Target, nuclear hormone receptor family member nhr-6 from Rhabditida (inferred by orthology to a C. elegans protein, and possibly a single domain): MFNDRITSGPSGLQSTTASSDPFGEDKLCAVCSDRAVCQHYGARTCEGCKGFFKRTVQKKAQYVCTGNKNCTIDKRFRSRCQYCRFQKCIAVGMVKEGKL

Starting design, an 88-residue minibinder: NKKFEKIKIKIEDKVEEFVDDVNQVLGKYIVKLRKLIKELKSSSNSDKKKIKLIRKILRIIKKIFRAIDKFKLQLEILFKKIEKLLNQ

Predicted complex (target, then binder):
């Protein structure tokens, strides 16, 4: 990380730009990239996104996005837009129990 | 320890449920208010029409007040549930 020119030409130095996840330790929620240890509703999710999906389906909740339906969903911002969080739950393959 | 971690997860889920409910209800009213405000601004409305639109806005504000009363009750219930979880 010692060149002030960000070149894509590898000089034998390795790309350390992405943090490498240790084996099995940083398994990530498919929705928000928080830590996730197992699958819930057909996708690897954290407890927060598991609970969110469960509540949303049980209540048949319908959320409104006050932005452009492309809000960032990560650990820090996942609770700012319930519409986009749920859309991402669907996009990563979460399904109500028994409908696989 | 693992018992406290389970309690923490339950508390977080209940708080997040309350936040999601608030956002669903208020998001509905925000959309309605924005539509009424746009209508109020965008036409050559007579004064009589303007007064009707403002009265519709006031009715939505009254519904928001009632929703706030319901959220206050839900917060009281949530507080007691959290205390019970901490005391088990």
């Amino acid at each position: 990380m010692f060149n002030d020119r960000i070149t894509s030409g590898p000089s034998g130095l390795q790309s350390t730009t992405a943090s490498s996840d240790p084996f099995g330790e940083d398994k990530l929620c498919a929705v928000c990239s928080d830590r996730a240890v197992c699958q819930h509703y057909g996708a690897r999710t954290c407890e927060g996104c598991k609970g969110f999906f469960k509540r949303t389906v049980q209540k048949k909740a319908q959320y409104v996005c006050t932005g452009n339906k492309n809000c960032t969903i990560d650990k820090r911002f996942r609770s700012r837009c319930q519409y986009c969080r749920f859309q991402k739950c669907i996009a990563v393959g979460m399904v109500k129990e028994g409908k696989l | 320890n693992k018992k406290f971690e389970k309690i923490k997860i339950k508390i977080e889920d209940k708080v997040e449920e309350f936040v999601d409910d608030v956002n669903q209800v208020l998001g509905k009213y925000i959309v309605k208010l924005r539509k009424l405000i746009k209508e109020l601004k965008s036409s050559s409305n007579s004064d009589k029409k303007k007064i009707k639109l403002i009265r519709k806005i006031l009715r939505i504000i009254k519904k928001i007040f009632r929703a706030i009363d319901k959220f206050k009750l839900q917060l009281e219930i949530l507080f007691k549930k959290i205390e019970k979880l901490l005391n088990q």

The site combines target helices bearing Phe52, Arg55, Lys59, Ser79, Arg80 and Gln82 with loops bearing Gln62 to Thr66 and Lys75 to Phe77. The binder initially meets it through helix 1. Every structure and outcome here is computed, and none is measured. Substitutions are always in the binder, and each variant is compared with the parent sequence, the best design so far.

Problem: Rate Ile9Lys with Asn23Gln: helps, hurts, or neutral?

Solution: The pair hurts predicted binding badly. In the parent, helix 1 rests Ile9 against target Glu47 and hydrogen-bonds Asn23 to target Gln82. The variant cannot be placed reliably on the target, so neither substitution can be singled out.

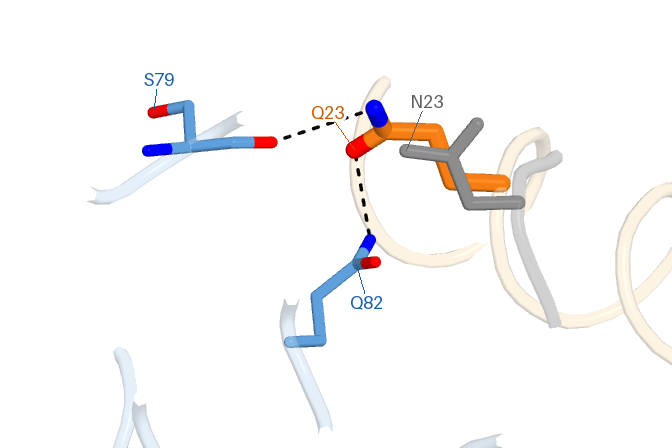
Asn23Gln near target Ser79 and Gln82, with the old side chain gray, the new one orange and target residues blue. Throughout, dashed lines are the polar contacts of just the one model drawn; the discussion ignores those that don't recur across predictions.

Problem: Suppose Gly27Asn is introduced. What happens to binding?

Solution: Predicted binding increases greatly. Gly27, in helix 1, has no lasting contact, whereas asparagine hydrogen-bonds to the backbone of target Val64 and lies against target Thr66. Binder Gln24 also gains a bond to the target Gln62 backbone. The amide probably anchors the helix to this loop's exposed backbone. This variant becomes the parent.

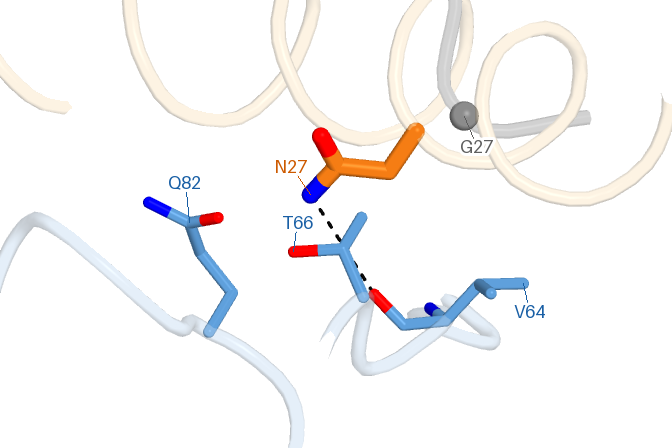
Gly27Asn beside target Val64, Thr66 and Gln82.

Problem: What is the expected outcome of Val19Ile with Phe65Arg?

Solution: Probably improved binding. Neither original residue touches the target consistently. Ile19, in helix 1, grazes target Ser79 and Gln82, while Arg65, in helix 2, hydrogen-bonds to the backbone of target Arg80 despite their like charges. Binder Asn27 gains bonds to target Arg80 and Gln82. These additions may explain the gain, and both substitutions are kept.

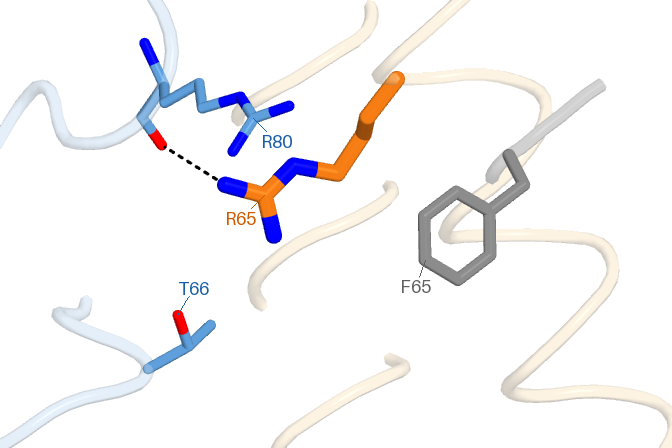
Phe65Arg near target Thr66 and Arg80, with the old binder laid onto the new pose.

Problem: Were the binder to carry Glu17Pro, Asp20His, Asn23Glu and Glu76Arg, how would it fare?

Solution: Likely far worse than the parent, with no trustworthy pose. The substitutions remove the acids paired with target Lys59 (Glu17), Arg55 (Asp20) and Lys75 (Glu76), and the asparagine bonded to the target Ser79 backbone. Proline may also distort helix 1.

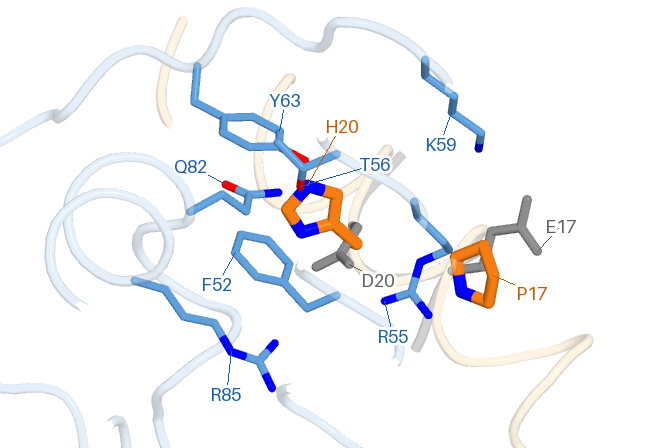
Asp20His and Glu17Pro near target Phe52, Arg55, Lys59 and Gln82, with the variant laid onto the earlier pose.

Problem: What is the net effect of Lys41Glu with Ser42Lys?

Solution: Essentially none is predicted. These helix 1 positions make no stable target contact before or after, which probably explains their tolerance. The parent stays.

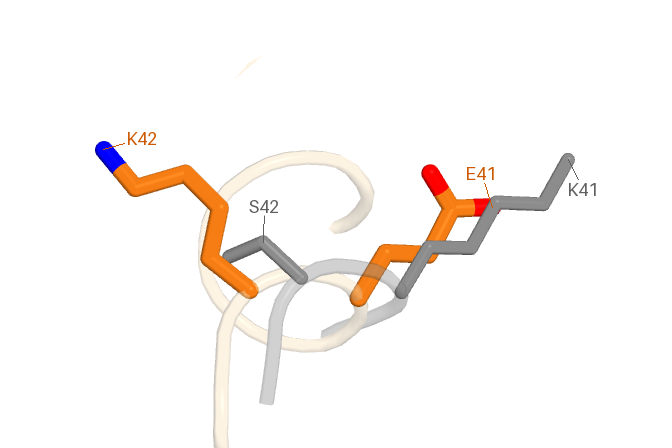
Lys41Glu and Ser42Lys, with no target residue close enough to draw.

Problem: Is the interaction likely to be reinforced by Lys28Leu with Ile30Thr?

Solution: No, it is likely left as is. In helix 1, Leu28 settles against target Val64, which lysine only brushed, and Thr30 preserves isoleucine's contact with target Thr66. The added nonpolar contact brings no evident gain, and neither substitution is adopted.

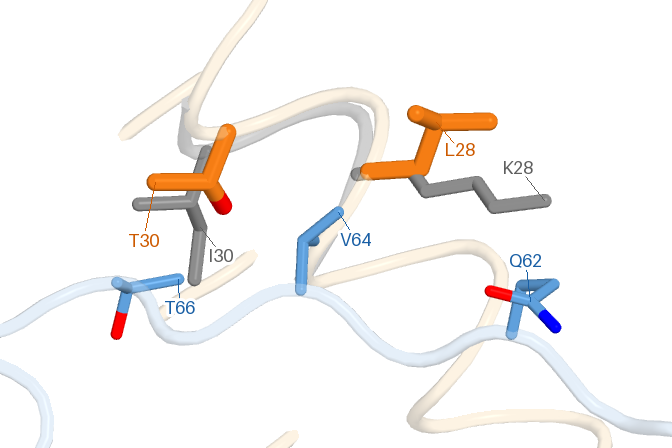
Lys28Leu and Ile30Thr beside target Gln62, Val64 and Thr66.

Problem: Rate Glu17Phe, Asp20Gly, Asn23Leu and Arg65Lys together: helps, hurts, or neutral?

Solution: They hurt predicted binding severely. Phe17 lies along target Arg55 and Lys59 but cannot form glutamate's salt bridge. Gly20 gives up target Phe52 and Arg55, while Leu23 and Lys65 lose hydrogen bonds to the target backbone. The combined loss of polar contacts is the likely cause.

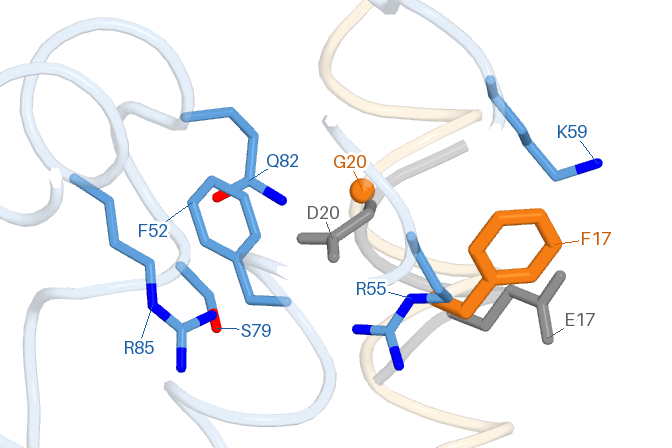
Glu17Phe and Asp20Gly near target Phe52, Arg55, Lys59 and Gln82.

Problem: Suppose Lys28Leu, Ser44Lys, Arg65Ile and Glu83Lys are introduced. What happens to binding?

Solution: Predicted binding increases. Ile65 trades arginine's backbone hydrogen bond for packing against target Arg80, with no charge repulsion, and Leu28 again meets target Val64. Lys44, in a loop, and Lys83, in helix 2, stay clear of the target. Better nonpolar fit is a plausible reason, though no substitution is isolated. All four carry forward.

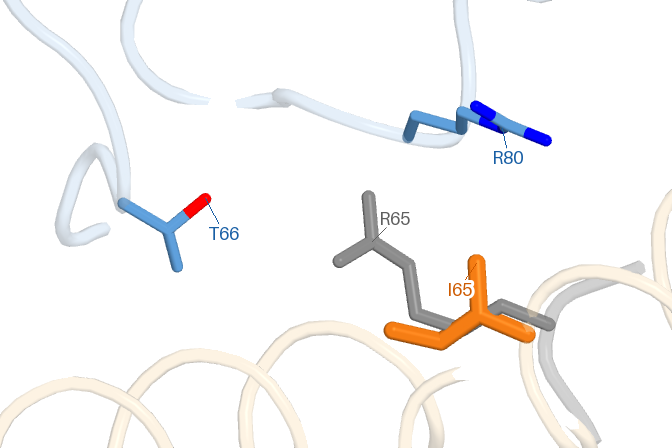
Arg65Ile beside target Thr66 and Arg80.

Problem: What is the expected outcome of Asp20Ser?

Solution: Probably much diminished binding. Asp20 lies against target Phe52, forms a salt bridge with Arg55 and bonds through its backbone to Gln82. Serine merely leans on Gln82, and binder Glu16 also loses its bridge to Arg55. This lone substitution suggests that aspartate holds a wider charged network together.

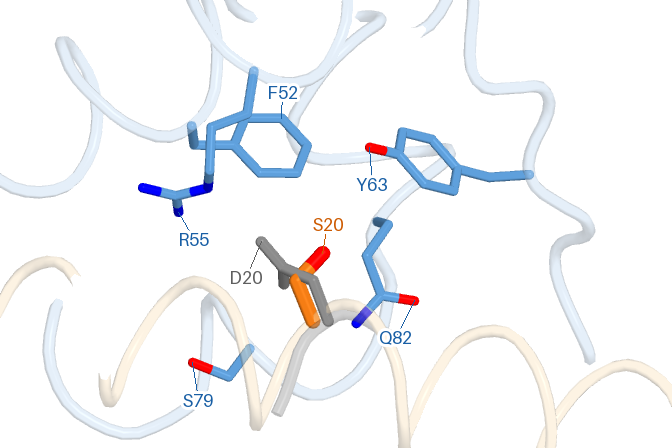
Asp20Ser among target Phe52, Arg55, Tyr63, Ser79 and Gln82.

Problem: Were the binder to carry Glu76Asp, how would it fare?

Solution: Likely on par with the parent, which stays. The shorter acid in helix 2 loses the salt bridge to target Lys75, and binder Lys72 loses its hydrogen bond to target Ser79. Both contacts appear dispensable.

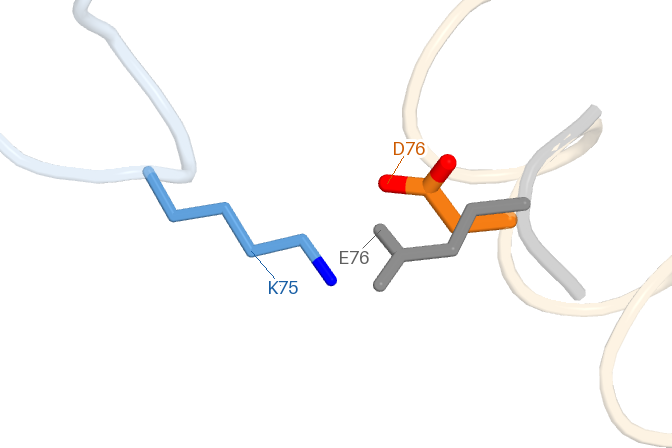
Glu76Asp beside target Lys75.

Problem: What is the net effect of Asp20Gln, Asn23Arg, Ile30Val and Ile65Gln?

Solution: A large predicted loss in binding. Gln20 hydrogen-bonds to target Arg55 and Tyr63 but lacks aspartate's charge, and Gln65 loses hold of target Arg80. Arg23 keeps the bond to target Ser79 while bringing positive charge to a basic patch. Val30 still meets target Thr66. The new hydrogen bonds apparently cannot offset these changes.

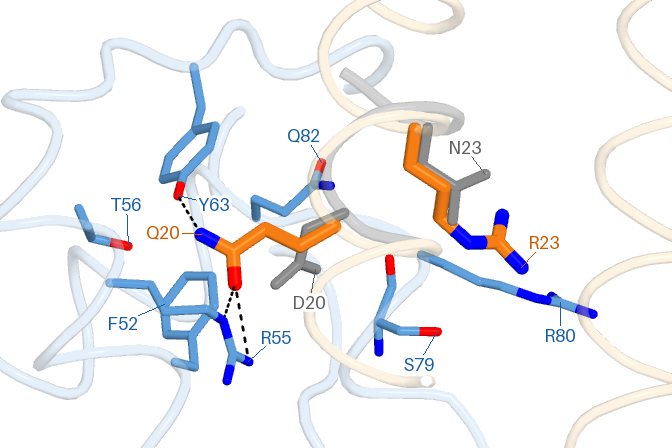
Asp20Gln and Asn23Arg near target Phe52, Arg55, Tyr63, Ser79 and Arg80.

Problem: Is the interaction likely to be reinforced by Ile19Tyr with Arg66Asp?

Solution: No, it is likely undermined. Tyr19 makes fuller contact with target Ser79, while Asp66, in helix 2, loses arginine's faint contact with target Arg80. Binder Asn23 and Asn27 lose their bonds to the target backbone, perhaps because the bulky ring shifts helix 1.

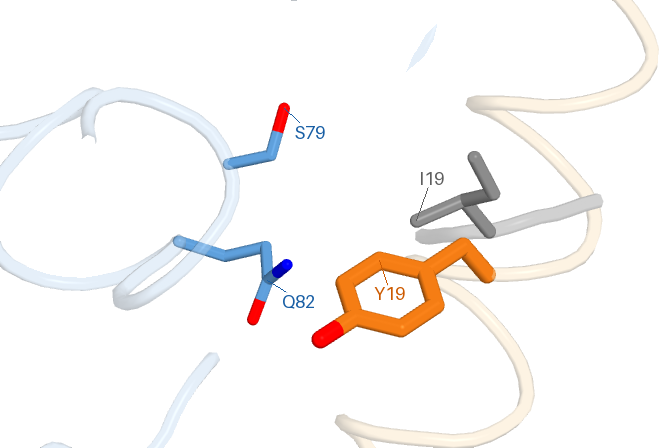
Ile19Tyr beside target Ser79 and Gln82.

Problem: Rate Asp13Ala with Lys72Val: helps, hurts, or neutral?

Solution: The pair hurts predicted binding badly. Ala13, in helix 1, forfeits a salt bridge to target Arg55. Val72, in helix 2, drops the bond to target Ser79, and binder Asn27 loses its bonds to target Arg80 and Gln82. Since the Lys72 bond vanished harmlessly with Glu76Asp, the missing acid is the stronger suspect.

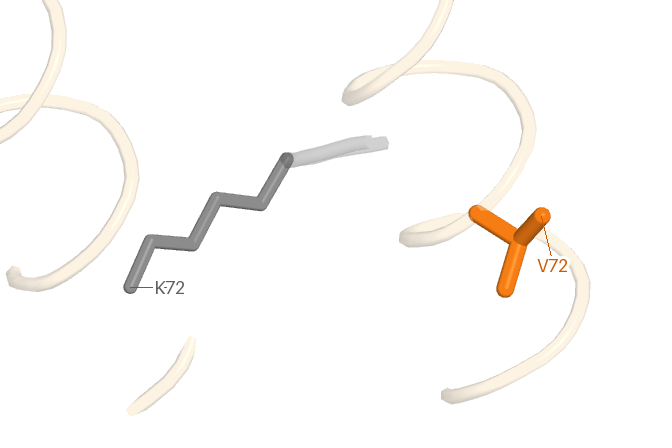
Lys72Val, with the old binder laid onto the new pose and no target residue close enough to draw.

Problem: Suppose Asp20Glu, Asp69Gln, Lys72Pro and Leu73Phe are introduced. What happens to binding?

Solution: Predicted binding decreases sharply. Glu20 retains target Phe52 and the Arg55 salt bridge, but the other three positions, all in helix 2, disengage. Gone are Asp69's bridge to target Arg80, Lys72's bond to target Ser79 and Leu73's contact with target Arg76. Proline may disrupt that helix, so glutamate cannot be judged separately.

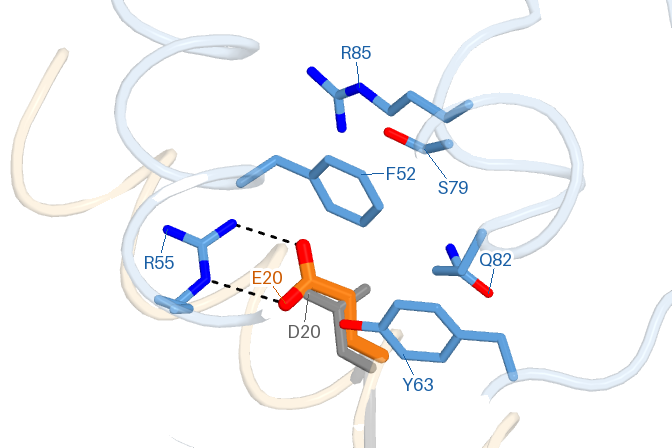
Asp20Glu among target Phe52, Arg55, Tyr63 and Gln82.

Problem: What is the expected outcome of Glu17Tyr with Arg34Asn?

Solution: Probably diminished binding. Tyr17 lies along target Arg55 and Lys59 without glutamate's salt bridge to Lys59. Further along helix 1, the shorter Asn34 loses arginine's bond to the target Thr66 backbone. Either loss could be responsible.

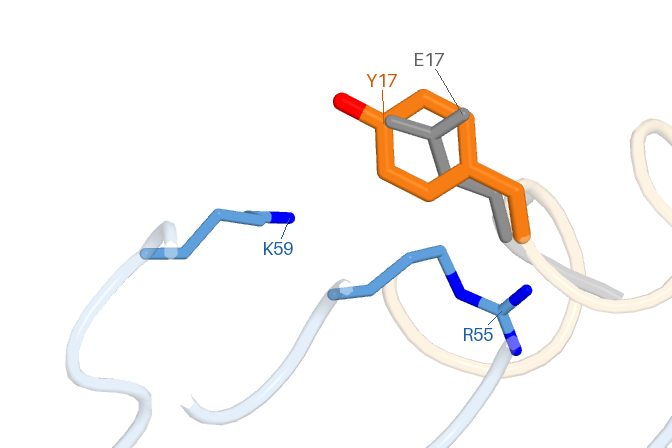
Glu17Tyr beside target Arg55 and Lys59.

Problem: Were the binder to carry Ile30Thr alone, how would it fare?

Solution: Likely on par with the parent, which stays. Both side chains rest against target Thr66, suggesting that a smaller, more polar branched residue serves equally well.

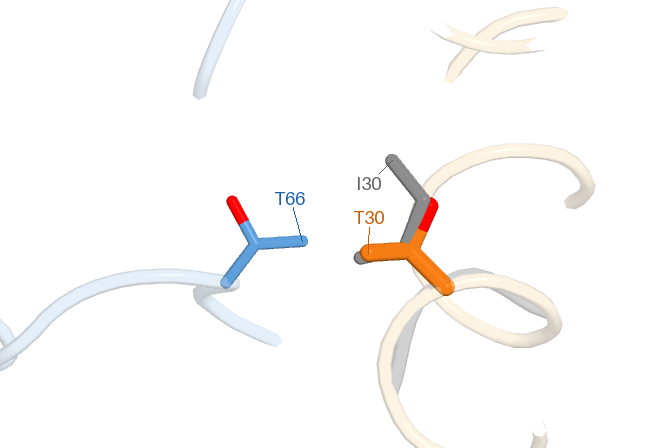
Ile30Thr beside target Thr66.

The best design carries Val19Ile, Gly27Asn, Lys28Leu, Ser44Lys, Phe65Ile and Glu83Lys. It is predicted to bind far better than the start, with a confidently modelled interface: NKKFEKIKIKIEDKVEEFIDDVNQVLNLYIVKLRKLIKELKSSKNSDKKKIKLIRKILRIIKKIIRAIDKFKLQLEILFKKIKKLLNQ

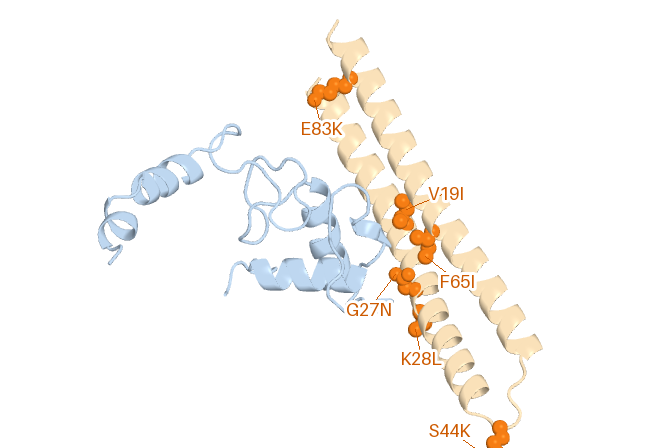
The final complex, with the target pale blue, the binder pale orange and side chains that differ from the start as orange spheres.

The predictions favor an acidic face on binder helix 1, with Asp13, Glu16, Glu17 and Asp20 meeting target Arg55 and Lys59. The clearest single-position evidence supports Asp20 and Asn27, whose amide bonds to target Arg80 and Gln82 in the final model. Binder Asn23, Gln24 and Arg34 add hydrogen bonds to the target backbone.

On evidence from combined substitutions, the models also favor nonpolar Leu28 against target Val64, Ile65 and acidic Asp69 against target Arg80, and Leu73 against target Arg76. Binder positions 30, 41, 42 and 76 tolerate the changes tried. Above all, the predictions argue against losing Asp20. More tentatively, they disfavor removing its neighboring acids, replacing Asn23, putting a bulky ring at position 19, or placing proline in either helix.